A tryptophan on one strand of protein E6 from Taupapillomavirus marks the site studied here, with a pair of phenylalanines on a helix nearby. The binder is a 74-residue miniprotein. Every structure below, and every gain, loss or tie, is a computed estimate rather than a measurement.

Target sequence: MAAVAPSSIGDLSRFFGKPATDIRLDCIFCGNYLTNADKISFDWKALCVVWRVGVPFGVCTKCCEARAHEDCIKHTSCTLESDGVEAFTGKHLSLVPVRCRWCLGLLTCAEKEFSRLRRDPLFLVRKCWRGTCSACLCKQE

Starting binder: GPSEAERFREAVREYRARYIPEGLRIRAERYGLSPAQVEAVRRIALAETNVKYAQTPDGPVPVPELEDVLTPNN

The predicted pose of the binder on its target:
């Protein structure tokens, strides 16, 4: 009853009554349509559709990755290891959402535990913790 | 007279009043929306909060930030 704006491409599909492949969604940054691979990546990462004046937007993979690193550099307010993050938040790491600083994908519980074992820095970027997912380890340094 | 902040907020209201109806028309055509779906999209547009706007020589425009894709809209 209370309207909640659709926040995933799957939600848009249900909202408009069309398959995801028929949803022509613009990237909010570059203006190009998301490809079907972009749509799969967007929802896999649990990114949120952005609504502006009644127009839904997503972010394409290229813009997401290009902007994620800069966002981390410009907006980190503190850097802690996993034990420090637990002390800061009062939560076990498994309950703390952590996104990759390179691609914005959500880290799995295993990836968060590997971050703990490696003693990786975790960055607080505005309200979101950032680490490094397994796929992006080669970019770390 | 009204403060600079009040003038900017007024300009944002005028921008939204101008462009929300156009966005609704385009969405209705693009997706073949029923009247109920058009009303739902209108509610989404009217409920927008915390959108950052920048003043430009041509008036205010919404500024996309990467953080916007990390939090759901209402």
């Amino acid at each position: 009853m209370a309207a909640v704006a659709p926040s995933s491409i799957g939600d848009l599909s249900r909202f408009f009554g069309k398959p995801a492949t028929d949803i022509r969604l613009d990237c909010i940054f570059c203006g190009n349509y998301l490809t079907n691979a972009d749509k799969i990546s967007f929802d896999w990462k649990a990114l949120c559709v952005v609504w502006r004046v009644g127009v839904p937007f997503g972010v394409c993979t290229k813009c997401c990755e290009a902007r994620a690193h800069e966002d981390c550099i410009k907006h980190t307010s503190c850097t802690l290891e996993s034990d420090g993050v637990e002390a800061f938040t009062g939560k076990h790491l498994s309950l703390v959402p952590v996104r990759c600083r390179w691609c914005l994908g959500l880290l799995t519980c295993a990836e968060k535990e590997f971050s703990r074992l490696r003693r990786d820095p975790l960055f607080l970027v505005r309200k979101c913790w950032r680490g490094t997912c397994s796929a992006c380890l080669c970019k770390q340094e | 007279g009204p403060s600079e902040a009040e003038r900017f907020r007024e300009a944002v209201r005028e921008y939204r009043a101008r462009y929300i109806p156009e966005g609704l028309r385009i969405r209705a055509e693009r997706y073949g929306l029923s009247p109920a779906q058009v009303e739902a999209v209108r509610r989404i547009a009217l409920a927008e909060t915390n959108v950052k706007y920048a003043q430009t020589p041509d008036g205010p425009v919404p500024v996309p930030e990467l953080e916007d894709v990390l939090t759901p809209n209402n």

The binder's first two helices lie against target F15, F16 and the stretch from W51 to P56, while its third helix and tail reach target F29, C48 and R99. Each mutant is built on the best design so far, the incumbent, and compared with it. Changes always refer to binder residues.

The first mutant combines I26->E, at a first-helix position with no steady target contact, and N73->Q, in the tail against target W51. Where these changes are made, predicted affinity climbs, and the mutant becomes the incumbent. Q73 still touches target W51 and adds a hydrogen bond to its backbone, perhaps through its longer reach. E26 stays out of contact, although binder R30 gains a salt bridge to target D26. Neither change can be credited separately.

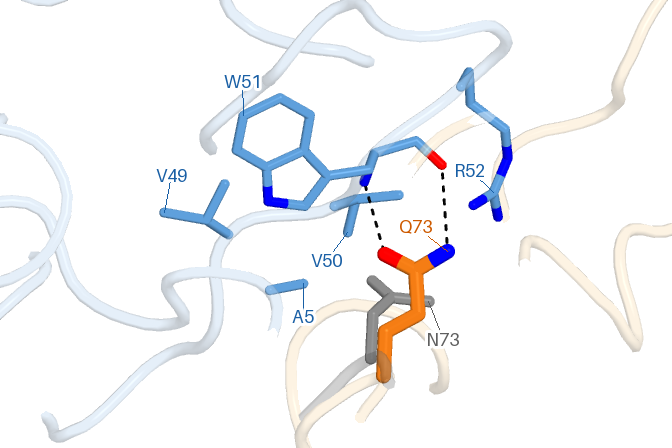
N73->Q near target V50, W51 and R52, with the old side chain gray, the new one orange and target residues blue. In every panel, a dashed line is a polar contact in that particular model; the description keeps to bonds found in a majority of the models.

Next come Y31->D and A40->K. Y31, in the first helix, rests against target F16, K18 and I23 and hydrogen-bonds to the backbone of target R24; A40, in the second, touches target F15. With this pair, the modelled association deteriorates. K40 keeps its contact, but D31 only grazes target K18, and binder R30 loses its salt bridge. A short, charged side chain may be a poor cover for this largely nonpolar patch, though the lysine could also contribute.

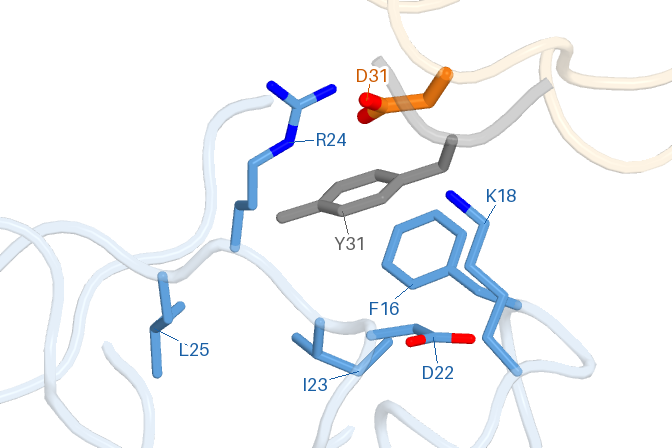
Y31->D among target F16, K18, I23 and R24.

Y31->N replaces the same ring with a small, neutral amide. For this mutant, the predicted association is strongly disfavored relative to the incumbent. N31 touches only target F16. Binder R27 also loses target V55, and binder R30 loses its bonds to target R24 and D26, so the damage seems to spread along the helix.

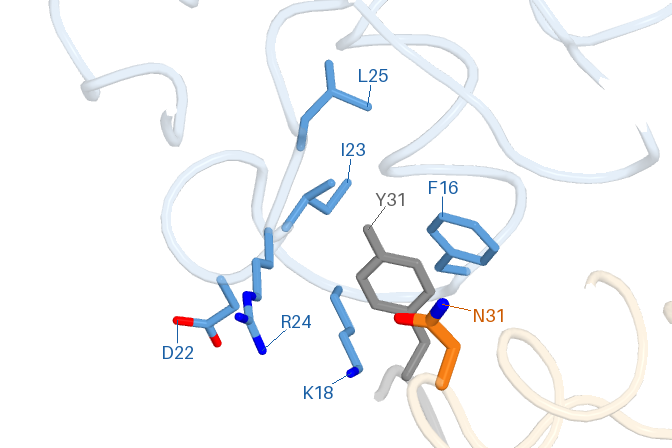
Y31->N beside target F16, K18, I23 and R24.

The following mutant carries V51->E, E65->V, L66->A and E67->S. The loop residues V51 and E65 touch target R52 and, faintly, F29. In the third helix, L66 nestles among target F29, R67, D71 and L104, and E67 forms a salt bridge with target R126. This variant is modelled as a severely compromised binder. It cannot be placed reliably, so its contacts are unknown. Losing the leucine's bulk is one plausible cause among several.

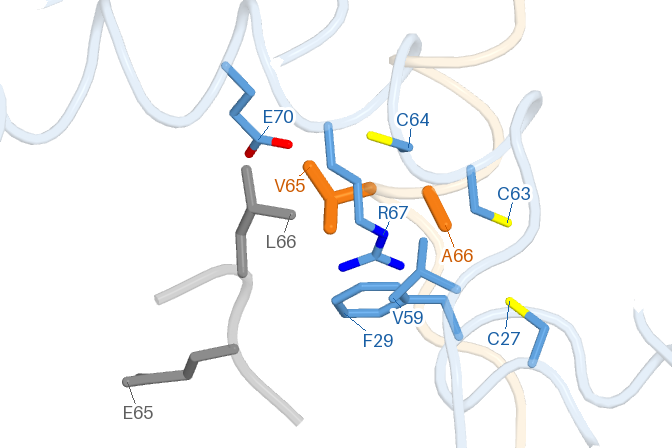
L66->A and E65->V, laid onto the earlier design's pose, near target F29, V59 and R67.

L66->P alters that enclosed leucine alone. The model suggests that it greatly hinders recognition of the target. Again no trustworthy pose emerges. Proline offers less nonpolar reach and constrains the backbone, so either the packing or the third helix itself may suffer.

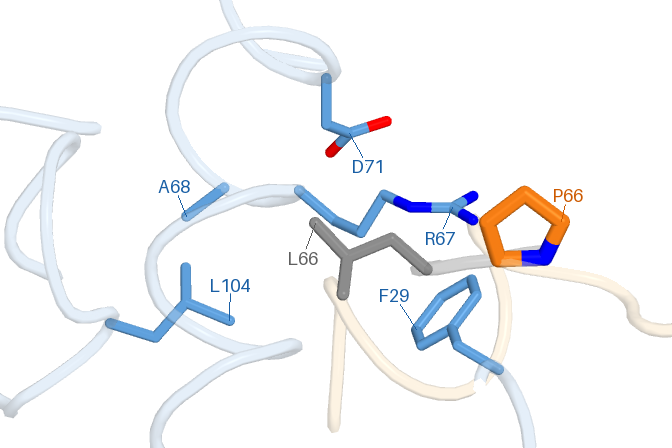
L66->P with target F29, R67, A68, D71 and L104.

Y31->V puts a small, branched hydrocarbon in place of the ring against target F16, K18 and I23. Assessed computationally, this binder falls far short of the incumbent. Its position on the target is uncertain. Nonpolar character alone is evidently insufficient here, perhaps because valine is short and poorly suited to helices.

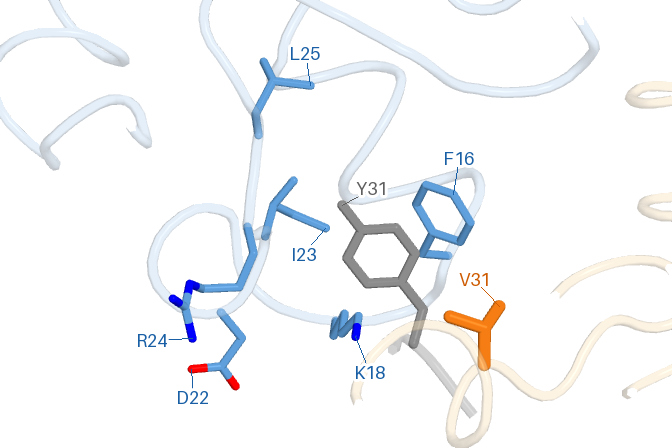
Y31->V near target F16, K18, I23 and R24.

R27->Q changes a first-helix arginine that lies against target V55 and P56 and forms a salt bridge with target D26. Predicted affinity rises, and this mutant takes over as incumbent. Q27 retains only target P56, and binder R30 also loses its bridge to target D26. The contacts do not explain the gain, although a neutral residue may be easier to bury beside nonpolar ones.

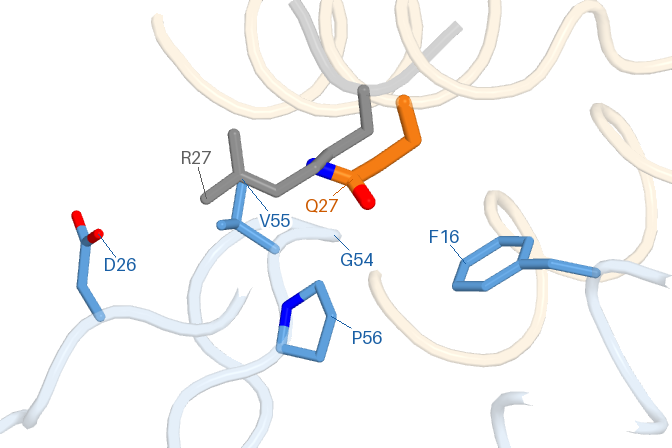
R27->Q near target D26, V55 and P56.

T71->E adds a negative charge to a tail position that just brushes target C48. With it, the computed association seems to hold, and the incumbent stays. E71 makes the same slight contact, as might be expected at the edge of an interface.

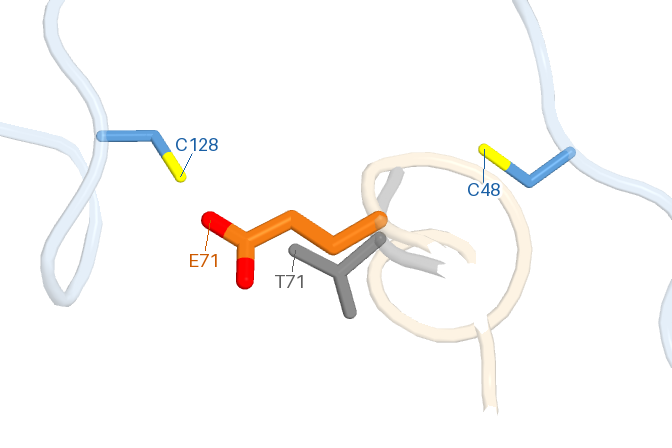
T71->E near target C48 and C128.

P60->V changes a residue in the binder's second strand that has no lasting target contact. The predicted association is on par with that of the incumbent, which is retained. Valine also stays clear of the target, which probably accounts for the tie.

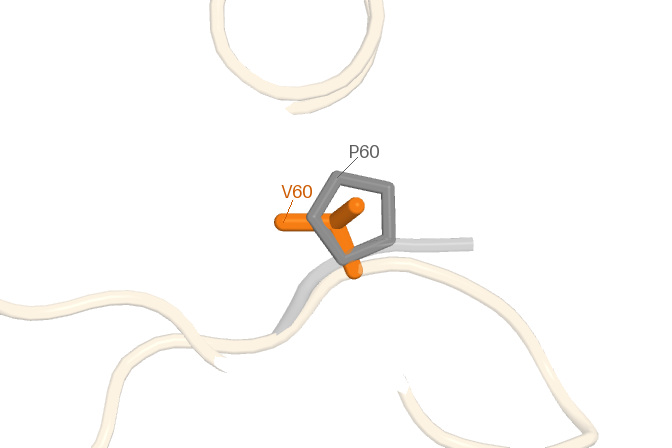
P60->V, with no target residue close enough to be drawn.

Y31->N now returns with Q27 present, again removing the ring from target F16, K18 and I23 and its bond to target R24. In the model, this variant behaves as an equivalent binder and is not adopted. N31 touches target F16 and this time hydrogen-bonds to target K18, while binder Q27 gains target V55. The earlier asparagine mutant differs only in having R27, so the cost of losing the ring appears to depend on this neighbor, one helical turn away.

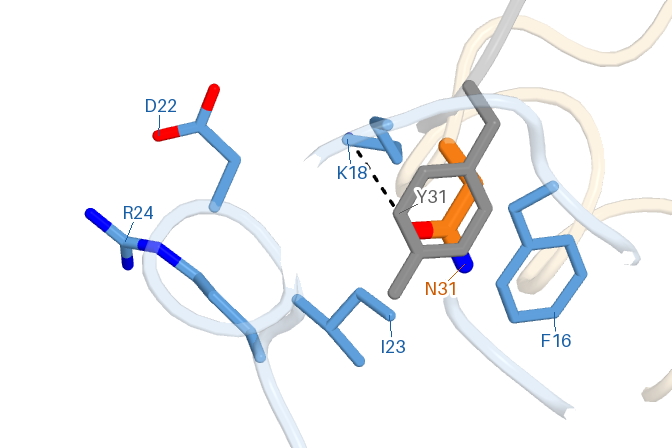
Y31->N with target F16, K18, I23 and R24.

Another mutant joins Q27->R, Y31->W, V41->G and L70->I. Q27 touches target P56, and Y31 covers the patch at target F16. V41, in the second helix, meets target F15 and G54, while L70, in the third, lies against target R99 and L104. The model suggests that the set strongly hinders recognition. R27 recovers its old contacts and W31 touches target F16, I23 and P56, but G41 hardly reaches target F15 and I70 loses target R99. Reversing a favorable change and putting flexible glycine in a helix are both plausible costs.

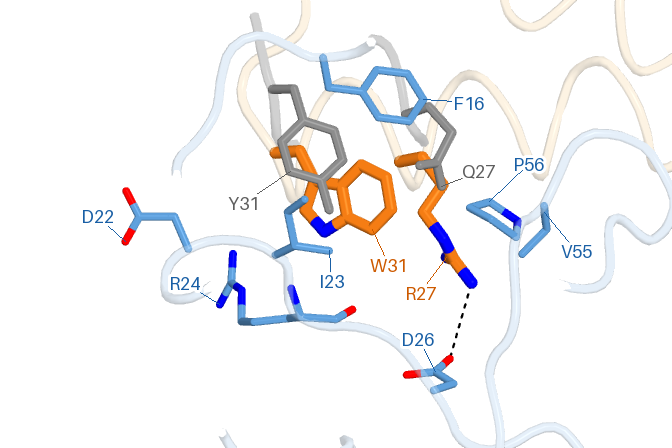
Y31->W and Q27->R among target F16, I23, D26, V55 and P56.

Y31->R is then combined with E48->F, L70->T and Q73->R. Besides the tyrosine at target F16 and the leucine at target R99, this replaces Q73 at target W51 and the loop residue E48, which hydrogen-bonds to the backbone of target V53 and G54. The mutant is predicted to underperform the incumbent by a wide margin. R31 keeps target F16 and R24, and T70 still touches target R99 and L104. F48 lies against target W51 and R52 but cannot supply the glutamate's bonds, and R73 leaves target W51. These lost backbone bonds may matter most, though none is tested alone.

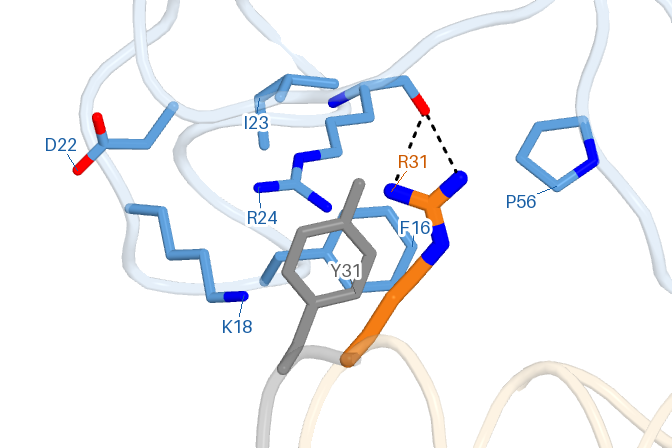
Y31->R near target F16, K18, I23 and R24.

Y31->F removes only the hydroxyl from the ring that covers target F16, K18 and I23. Where this change is made, predicted affinity is preserved, and the incumbent stands. F31 keeps target F16 and I23 but loses K18 and the bond to R24. That bond seems dispensable here, possibly offset as binder Q27 gains target V55 and binder R30 regains target D26.

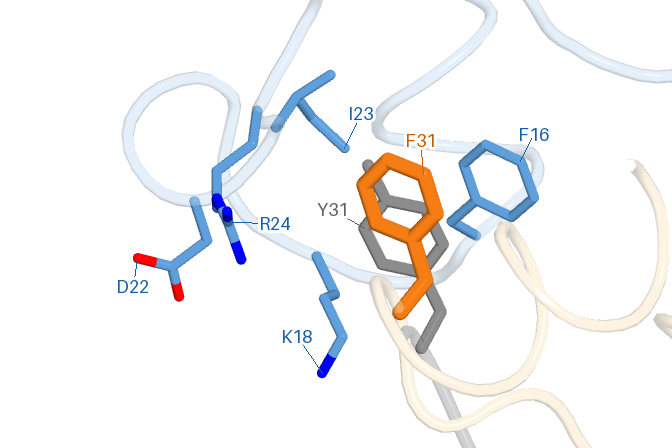
Y31->F beside target F16, I23 and R24.

The next mutant brings together Q27->M, Y31->N, E67->R and T71->E. The old residues touch, respectively, target P56, the F16 patch, R126 and, lightly, C48. With these changes, the modelled association improves, and all are carried into a new incumbent. M27 spans target F16, V55 and P56, and N31 hydrogen-bonds to target K18. R67 lies against target R126 despite their like charges, and E71 grazes target C48 and C128. Methionine's flexible, nonpolar chain is an attractive explanation, since the changes at 31 and 71 were each neutral alone, but its effect is not isolated.

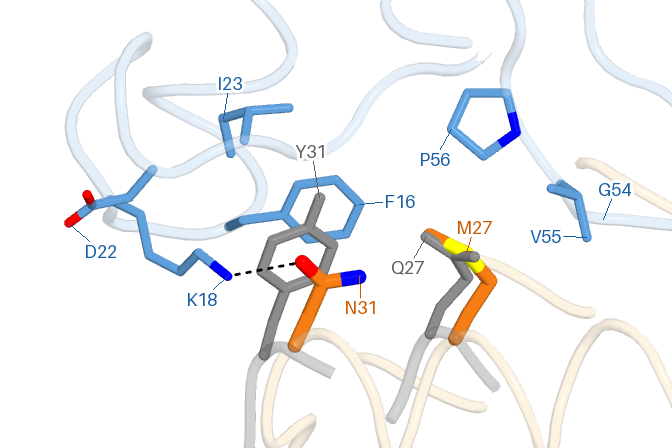
Y31->N and Q27->M among target F16, K18, V55 and P56.

A45->F, E48->A, E65->D and E71->K follow. A45, in the second helix, skims target V53 and G54, whose backbone E48 binds; E65 and E71 make only glancing contacts. The predicted association is heavily disfavored relative to the incumbent. F45 gains contact with target W51, V53 and G54, and D65 and K71 remain peripheral, but A48 loses hold of the target. Added nonpolar contact apparently fails to replace the glutamate's bonds, although the phenylalanine could itself crowd the site.

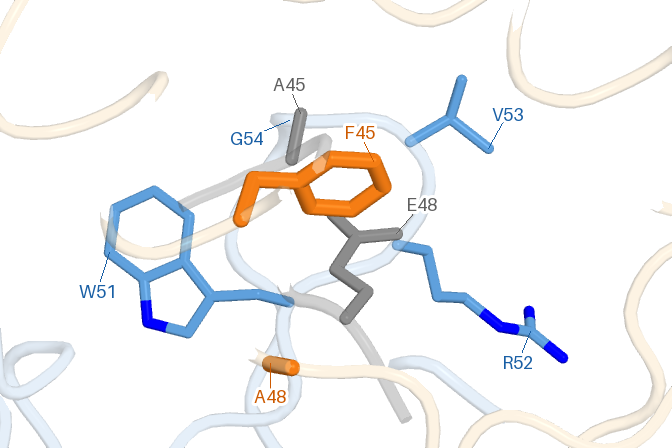
E48->A and A45->F beside target W51, R52, V53 and G54.

L70->A shortens the side chain lying against target R99 and L104. This variant is computed to be a weaker binder. A70 makes a backbone hydrogen bond to target R99 but loses the packing, and binder Q73 loses its bond to target W51. A new salt bridge from binder E71 to target R126 does not compensate, suggesting that leucine's bulk helps seat the tail.

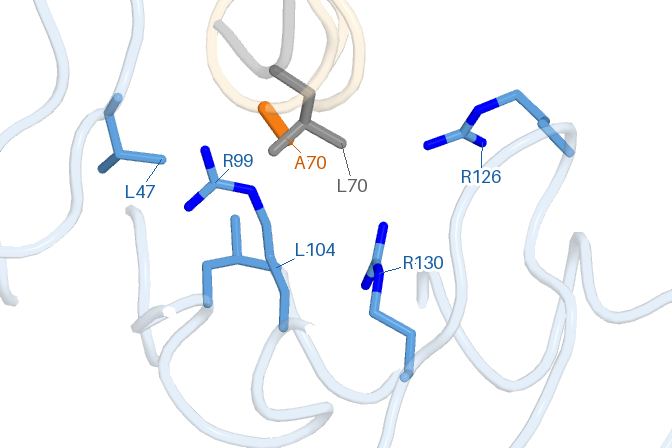
L70->A near target L47, R99, L104 and R126.

R30->Y and Q73->W replace a first-helix arginine beside target R24 and the glutamine bonded to target W51. The model suggests that the pair badly hinders recognition. Y30 keeps its contact without the like-charge repulsion, but W73 moves to target K127, and binder E48 loses its bond to target G54. Weakened attachment around target W51 is a likely contributor.

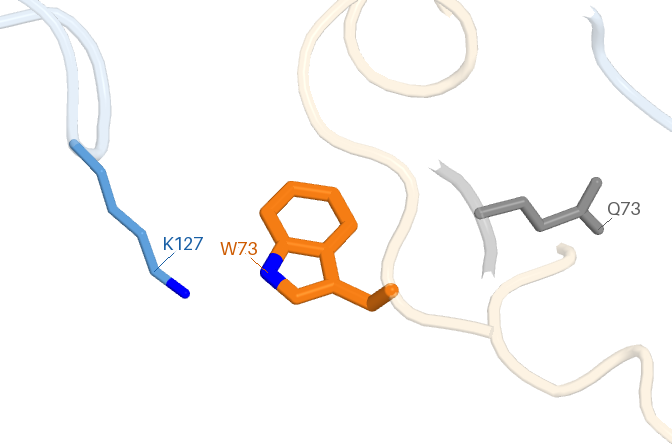
Q73->W near target K127, with the old binder laid onto the new pose.

Another set comprises V41->T, D68->N, V69->H and Q73->Y. V41 touches target F15 and G54, and Q73 holds target W51. In the third helix, D68 forms a salt bridge with target R52, and V69 touches target V59 and pairs backbone to backbone with target C48. On computational assessment, this binder greatly underperforms the incumbent. Its pose shifts: T41 loses target F15, N68 disengages, H69 bonds to target R52 instead, and Y73 relocates to target R67, R99 and L104. The original polar pairings probably help keep this segment in register.

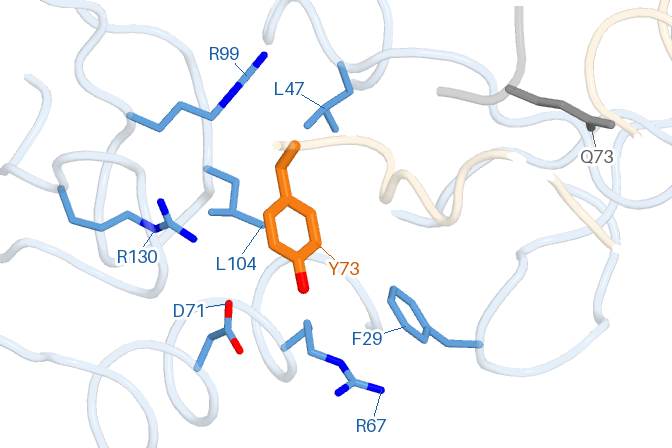
Q73->Y near target R67, R99 and L104, with the old binder laid onto the new pose.

V41->W greatly enlarges the residue against target F15 and G54. Where this change is made, predicted affinity slips. W41 reaches target F15, F16, W51 and P56 and hydrogen-bonds to the backbone of target G54, while binder E48 loses its own bond there. The large ring may displace a more useful interaction than any it adds.

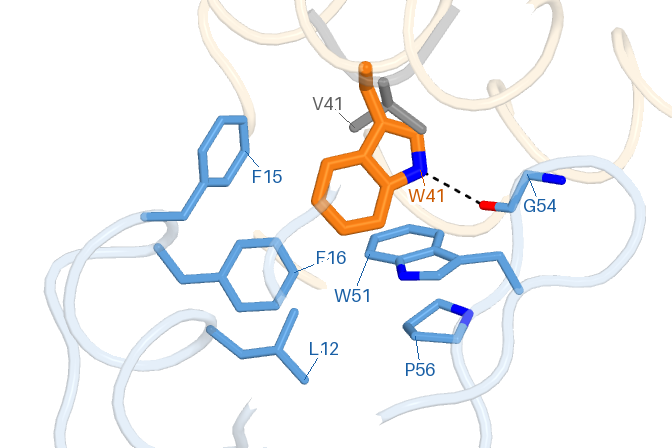
V41->W among target F15, F16, W51, G54 and P56.

The best design overall carries I26->E, R27->M, Y31->N, E67->R, T71->E and N73->Q. It is predicted to bind far better than the starting binder, with a confidently modelled interface.

Final binder: GPSEAERFREAVREYRARYIPEGLREMAERNGLSPAQVEAVRRIALAETNVKYAQTPDGPVPVPELRDVLEPQN

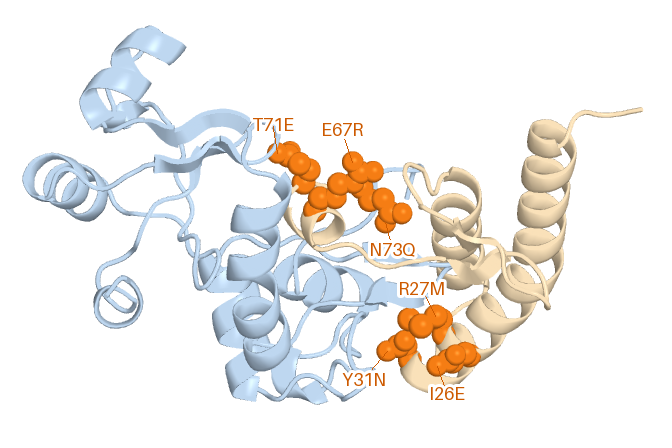
The final complex, with the target pale blue, the binder pale orange and side chains that differ from the start shown as orange spheres.

The predictions favor a binder that covers the target's nonpolar patches with well-fitted side chains. Position 27 does best uncharged, with methionine across target F16, V55 and P56 in the best design. With glutamine at 27, position 31 accepts tyrosine, phenylalanine or asparagine; with arginine there, smaller residues fare poorly. Valine suits position 41 beside target F15, and leucine suits both 66, at target F29, and 70, at target R99 and L104.

Polar partners appear to fix the alignment, although the evidence comes from combined changes: E48 at the backbone of target V53 and G54, Q73 at target W51, D68 at target R52, and the backbone of V69 at target C48. Positions 60 and 71 tolerate the substitutions tested alone. The predictions argue against proline at 66, alanine at 70 and tryptophan at 41, and more broadly against trading the hydrogen bonds along target W51 to G54 for extra bulk.